Student: The target is the HTH LytTR-type domain-containing protein from Filimonas zeae: MLIEGGKIYSTVITTTESILIRKPLTQLHQTVGYVQFCRVHTAYVVSLDHIVFFTAELINLGSREVPIGRTYREAFYKRITFLGE

The starting nanobody, numbered sequentially along its chain, is: EVQLVESGGGLVQPGGSLRLSCAASGFTVSDYEIAWFRQAPGKEREGVSGINTDFRLTYYADSVKGRFTISSDNAKNTVYLQMNSLRPEDTAVYYCARLRVRGFSGGREEVYDYWGKGTLVTVSS

Predicted starting complex, target first:
Amino acid sequence: MLIEGGKIYSTVITTTESILIRKPLTQLHQTVGYVQFCRVHTAYVVSLDHIVFFTAELINLGSREVPIGRTYREAFYKRITFLGE
Amino acid sequence: EVQLVESGGGLVQPGGSLRLSCAASGFTVSDYEIAWFRQAPGKEREGVSGINTDFRLTYYADSVKGRFTISSDNAKNTVYLQMNSLRPEDTAVYYCARLRVRGFSGGREEVYDYWGKGTLVTVSS
Repeated sequence: MLIEGGKIYSTVITTTESILIRKPLTQLHQTVGYVQFCRVHTAYVVSLDHIVFFTAELINLGSREVPIGRTYREAFYKRITFLGE
Repeated sequence: EVQLVESGGGLVQPGGSLRLSCAASGFTVSDYEIAWFRQAPGKEREGVSGINTDFRLTYYADSVKGRFTISSDNAKNTVYLQMNSLRPEDTAVYYCARLRVRGFSGGREEVYDYWGKGTLVTVSS
């Protein structure tokens, strides 16, 4: 599961569907509150459970790849370490 | 050429310890995730633990957390799995594998491209 968003709208992307929600990405992420979601870019929140692999620059979710924003990388790595424990 | 060679397997009593080694050649271990997998007879191969020292990331399967410790000796180009408090259900062939990209996956078997031949660990009275 992936959430792609901007200033007005966000899209929840699953393996079978996309759901448009009139909420900014930051607000939607705060509202949903699921532990497995992590902001990784100004435009993307990913489900950590759906990551296939990642590199220094991108996250592979299987059918989709998303970039890792430079300012989000450290927090993302800390979340991965926490879940791997 | 890329090679991974496991060693350190053997027979041990329940509650005992073993340290497995994964000696790598043909690449620098700190650049890639190196992961341990295991396969018990009649079961699917499963991820156990992995490490990528460049990313400073490790992971452990829930079944081994607190008992197993993964580490790397980059000067020897070798990854270790310290296995403590061993149980009969830990009996398996243990494999080390390298992720196909310079990154981290956390044990999704299909994205590892080089595999060792395995080392047998038997935990039995």

Tutor: The structures and the direction of each binding change are computed, and no measurement has confirmed them.

Student: What does T58Y/R100T do in the first step?

Tutor: Predicted affinity is essentially unchanged. In the binder's CDR2, Thr58 has no lasting contact, and Tyr58 only grazes target Thr81. In CDR3, Arg100 brushes target Phe53, and Thr100 lets go. These contacts seem too marginal to matter, and the starting design remains the current lead.

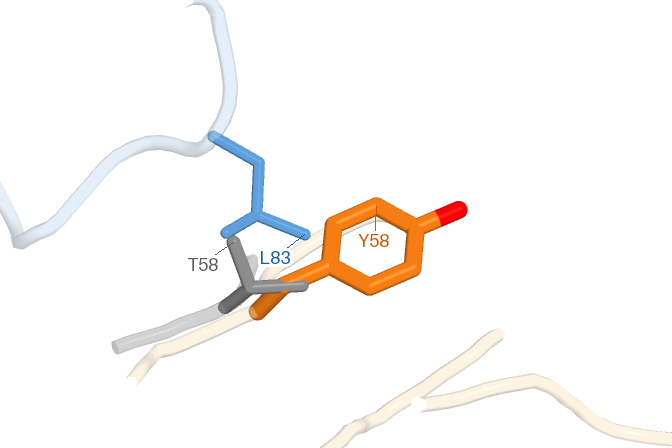
T58Y is shown near target Leu83, with the old side chain gray, the new one orange and the target's residues blue. In every panel, a dashed line is a polar contact in that particular model; the discussion ignores those that don't recur across predictions.

Student: And R100K alone?

Tutor: Again, predicted affinity holds level. Lysine keeps the positive charge and rests more fully against target Phe53 than arginine does, but without a clear benefit, so it is not adopted here.

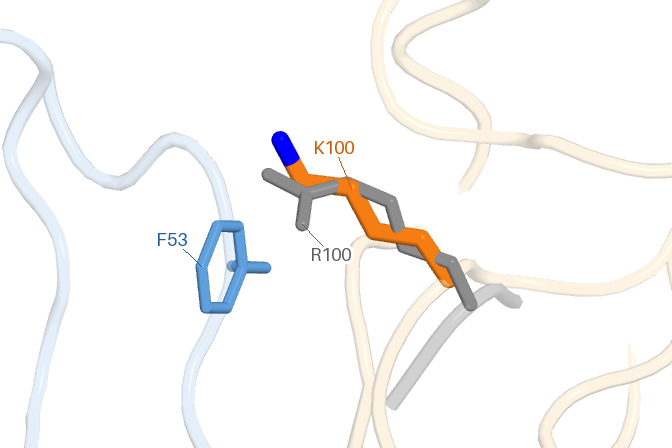
R100K is shown beside target Phe53.

Student: What about V101N, next door in CDR3?

Tutor: Predicted affinity decreases. Binder Val101 lies against target Phe53 and Thr55, whereas the asparagine variant cannot be placed reliably. A polar amide is probably a poor replacement for valine's hydrocarbon beside an aromatic ring. Valine stays.

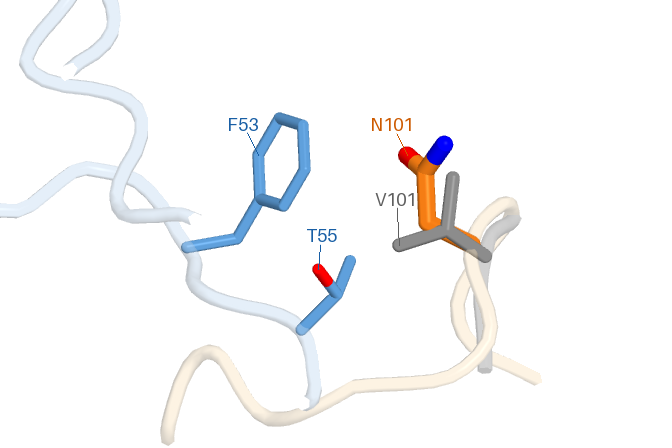
V101N is shown with target Phe53 and Thr55.

Student: How does R100P/G103R fare?

Tutor: It brings a large decrease in predicted affinity and leaves the binding geometry uncertain. In the current lead, Arg100 skims target Phe53, and Gly103 skims Phe54 and Thr55. Proline restricts the backbone and replacing glycine removes flexibility, so either could distort CDR3. Neither is kept.

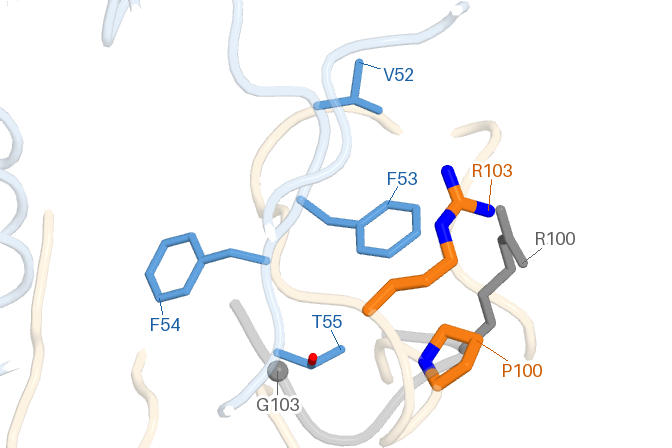
R100P/G103R is overlaid on the earlier design's pose, near target Val52, Phe53, Phe54 and Thr55.

Student: What happens with L57F/R102Q/V111A?

Tutor: Predicted affinity increases, making this the current lead. Leu57 in CDR2 contacts target Phe54, Ile80 and Thr81; Phe57 trades Thr81 for Tyr77, which binder Phe55 stops touching. In CDR3, Gln102 grazes target Thr55 as arginine did, Ala111 keeps valine's contact with Phe53, and the unchanged Glu110 now meets target Val52. A ring plausibly suits the aromatic patch between strand and helix, but the three substitutions arrive together, so none can take the credit.

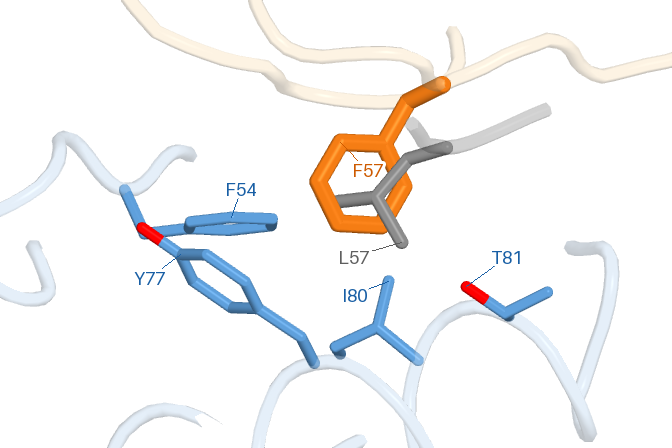
L57F is shown among target Phe54, Tyr77, Ile80 and Thr81.

Student: Where does Y59R/F104Y/E110N take that design?

Tutor: To a much lower predicted affinity, with no dependable model of the complex, so the current lead stands. Its Tyr59 has no persistent contact, Glu110 touches target Val52, and Phe104 both leans on target Phe54 and forms a backbone-to-backbone hydrogen bond with it. An added hydroxyl might fit poorly on that nonpolar surface, though the other substitutions could also be responsible.

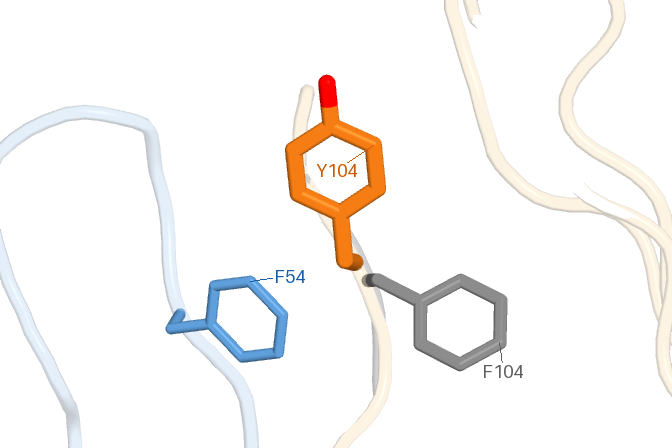
F104Y is shown next to target Phe54.

Student: What comes of R100K/G106L?

Tutor: Predicted affinity increases, and both substitutions enter the current lead. Lys100 again settles against target Phe53. Gly106 in CDR3 has no stable contact, but Leu106 reaches Ile80 and Leu83 on the target's helix. Binder Phe55 also regains target Tyr77, while binder Tyr59 touches target Gly84 and framework Tyr60 hydrogen-bonds to it through their backbones. Since R100K alone was neutral earlier, leucine covering a hydrophobic patch is the likelier cause.

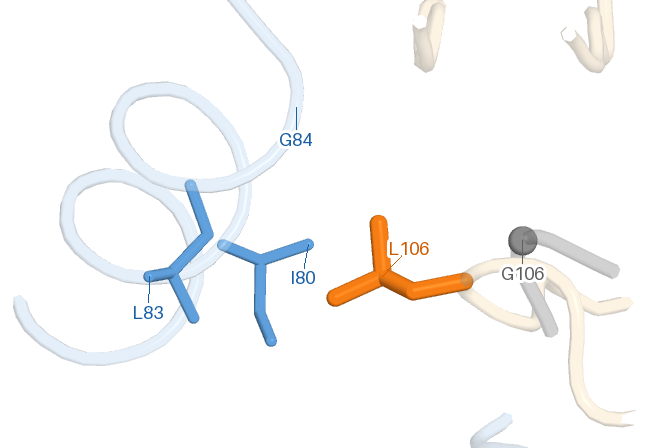
G106L is shown with target Ile80, Leu83 and Gly84.

Student: Suppose the next step is L106N.

Tutor: Predicted affinity decreases sharply. Asparagine is close to leucine in size but polar, and it loses hold of target Ile80 and Leu83. Other contacts go too: binder Phe55 with target Tyr77, binder Leu99 with target Phe53, and binder Arg108's hydrogen bond to the target's Ile51 backbone. This single substitution suggests that nonpolar contact here steadies the wider interface. Leucine stays.

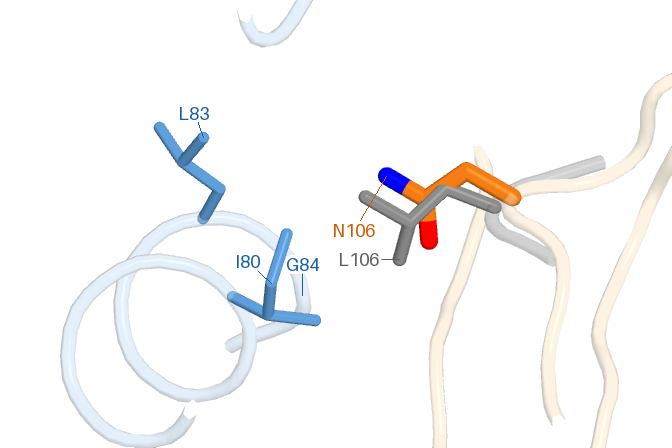
L106N is shown facing target Ile80, Leu83 and Gly84.

Student: How about L99M/S105K, both in CDR3?

Tutor: The decrease in predicted affinity is large, and the variant has no convincing placement. In the current lead, which is retained, Leu99 and Ser105 both touch target Phe53, and Ser105 hydrogen-bonds to the backbone of target Val52. A long lysine may not fit where serine approaches the strand so closely, but methionine's share is unknown.

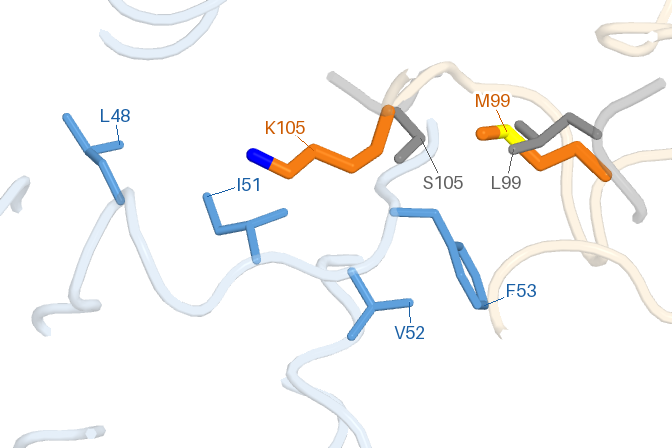
L99M/S105K is shown near target Leu48, Ile51, Val52 and Phe53.

Student: What is the result of F55W/F104L/L106K?

Tutor: Predicted affinity decreases steeply, so all three are dropped. In CDR2, Trp55 keeps phenylalanine's contacts with target Phe54 and Thr55 but misses Ala56 and Tyr77. Leu104 preserves the backbone bond and contact with target Phe54, yet loses Ile80, which Phe104 reaches in the current lead. Lys106 touches Ile80 and hydrogen-bonds to its backbone, but gives up Leu83. Binder Phe57 also leaves target Phe54, Tyr77 and Ile80. The new hydrogen bond apparently cannot repay so much lost hydrophobic contact.

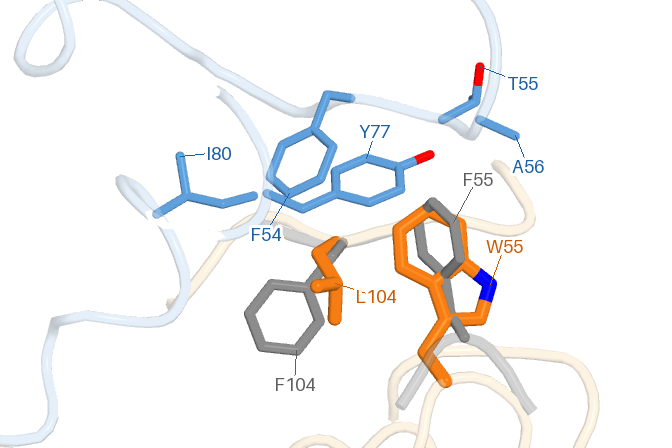
F55W/F104L is shown with target Phe54, Thr55, Ala56, Tyr77 and Ile80.

Student: And F104Y/R108F?

Tutor: Predicted affinity decreases greatly, the binding mode is unresolved, and the pair is set aside. In the current lead, Phe104 sits against target Phe54 and Ile80, while Arg108 in CDR3 touches target Val52 and hydrogen-bonds to the backbones of Asp49 and Ile51. A phenylalanine side chain cannot donate such bonds. Tyr104 has now appeared in two poor variants, though never alone.

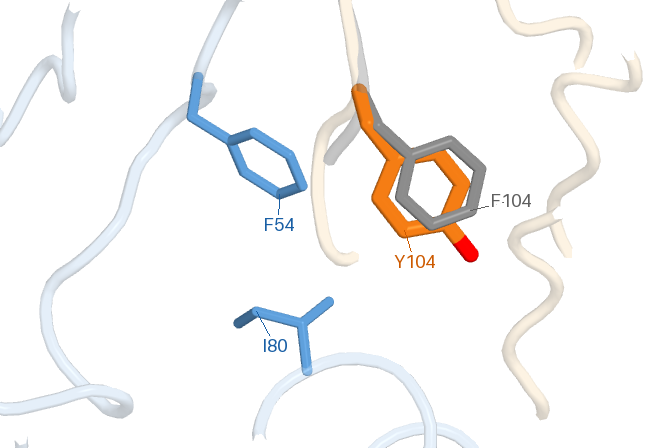
F104Y is shown beside target Phe54 and Ile80.

Student: What does E33S do, over in CDR1?

Tutor: Predicted affinity increases, and Ser33 joins the current lead. Neither glutamate nor serine makes lasting contact with the target, so contacts do not explain the gain. Removing a charge or some bulk might help the binder's loops settle, but that is conjecture.

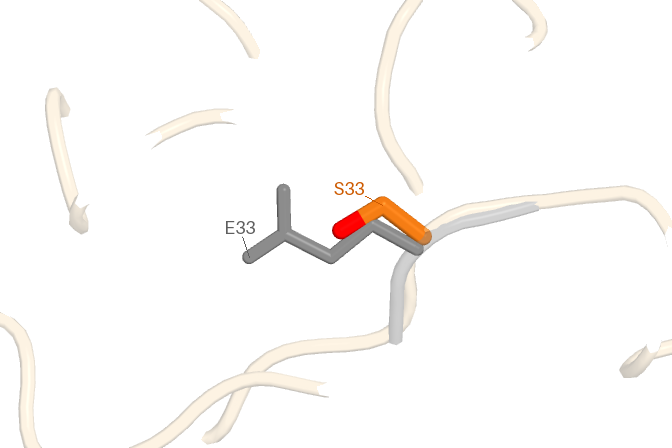
E33S is shown with no target residue close enough to be drawn.

Student: What follows from E110L/A111W?

Tutor: A large decrease in predicted affinity, with no trustworthy arrangement of the two proteins. Binder Glu110 lies against target Val52, and Ala111 against Val52 and Phe53; both are retained. Valine and alanine each fit at 111, so tryptophan may be too bulky, although losing Glu110 could matter as well.

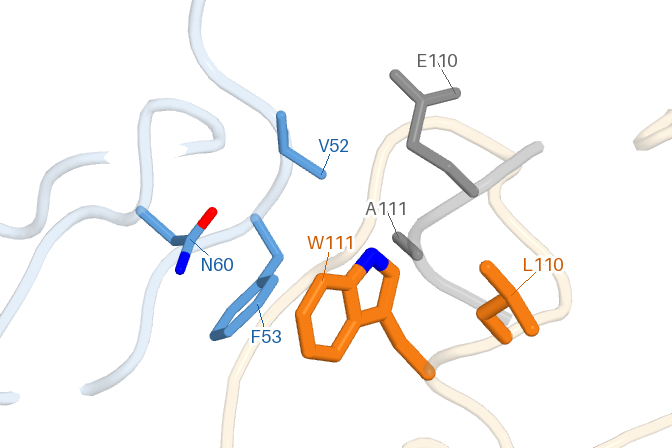
E110L/A111W is shown near target Val52, Phe53 and Asn60.

Student: How does G103T/L106Y compare?

Tutor: Its predicted affinity is far below that of the current lead, and its position on the target is unclear. Binder Gly103 passes close to target Phe54 and Thr55, where threonine could strain the loop. Tyrosine may also be too large for Leu106's place against target Ile80 and Leu83. The effects cannot be separated, and neither substitution carries forward.

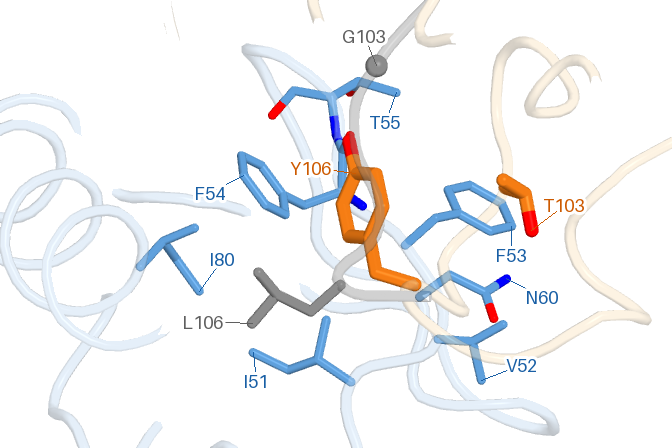
G103T/L106Y is overlaid on the earlier design's pose, near target Phe53, Phe54, Thr55 and Ile80.

Student: What about F104W/S105I/L106V?

Tutor: Predicted affinity decreases heavily, no reliable complex emerges, and the current lead stays. Its residues 104 to 106 bridge the target's strand and helix, hydrogen-bonding to Phe54 and Val52 and covering Ile80 and Leu83. Tryptophan adds bulk, isoleucine removes a hydroxyl, and valine shortens the reach. All are hydrophobic, which suggests that shape matters too.

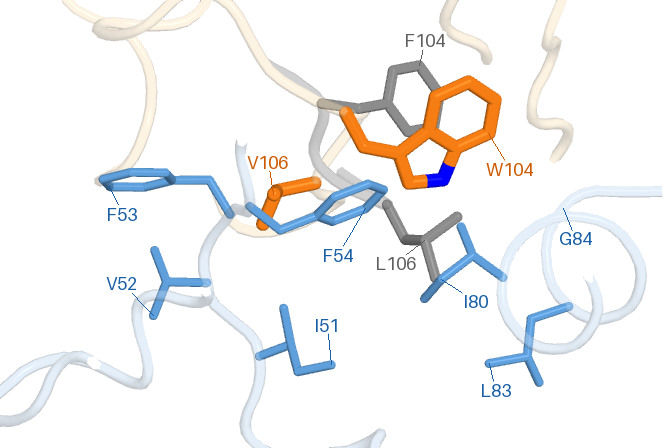
F104W/S105I/L106V is represented by F104W and L106V, overlaid on the earlier design's pose near target Phe54, Ile80 and Leu83.

Student: And F57Y/Y59L/V101S?

Tutor: Here predicted affinity decreases by a wide margin, and the docking is too uncertain to interpret. In the current lead, Phe57 nestles among target Phe54, Tyr77 and Ile80, Tyr59 touches target Gly84, and Val101 meets target Phe53. A polar residue at 101 may hurt, as asparagine did, but any of the three could contribute. None is kept.

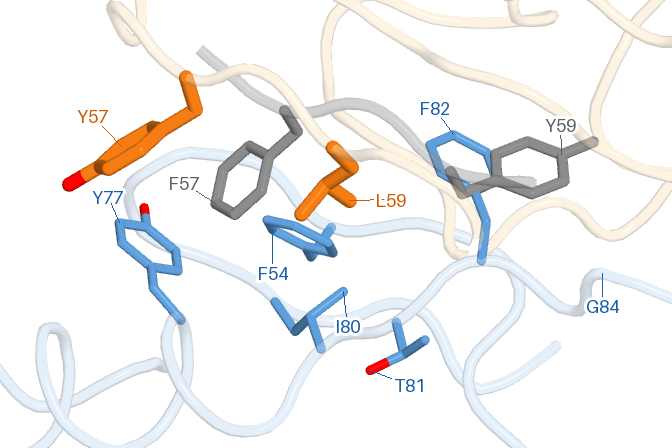
F57Y/Y59L is shown near target Phe54, Tyr77, Ile80 and Gly84.

Student: Which design is best overall?

Tutor: The one carrying E33S/L57F/R100K/R102Q/G106L/V111A. Its predicted affinity is far above that of the start, and its modelled interface is moderately confident.

Its sequence is: EVQLVESGGGLVQPGGSLRLSCAASGFTVSDYSIAWFRQAPGKEREGVSGINTDFRFTYYADSVKGRFTISSDNAKNTVYLQMNSLRPEDTAVYYCARLKVQGFSLGREEAYDYWGKGTLVTVSS

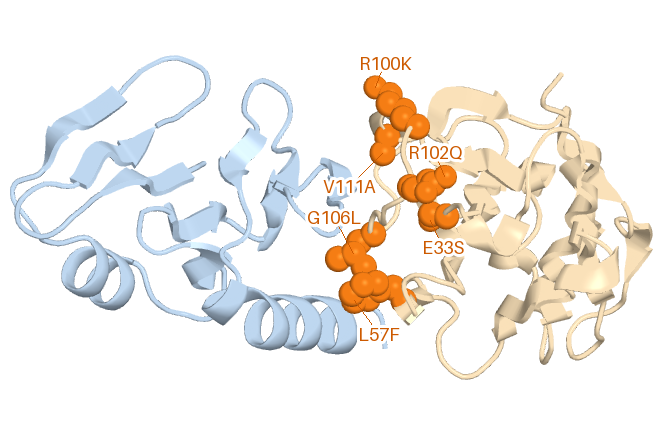
The final complex is shown with the target pale blue, the binder pale orange and the side chains that differ from the start as orange spheres.

Student: So what does this target want from a binder?

Tutor: The predictions favor hydrophobic cover over its strand, Val52 to Phe54, and over its helical Tyr77, Ile80 and Leu83. On the binder, that means phenylalanines at 55, 57 and 104 around target Phe54, leucine at 106 against the helix, and compact nonpolar Leu99, Val101 and Ala111 around target Phe53. Single substitutions support Val101, Leu106 and the noncontacting Ser33; the evidence for the others is less direct.

The favored design also hydrogen-bonds to the target's backbone: binder Phe104 to Phe54, Ser105 to Val52, Arg108 to Asp49, and framework Tyr60 and Lys65 to Gly84 and Glu85. The predictions argue against polar side chains at 101 and 106. More tentatively, since these changes came in groups, they discourage replacing Gly103, Phe104 or Arg108, or adding much bulk at 55, 105 or 111.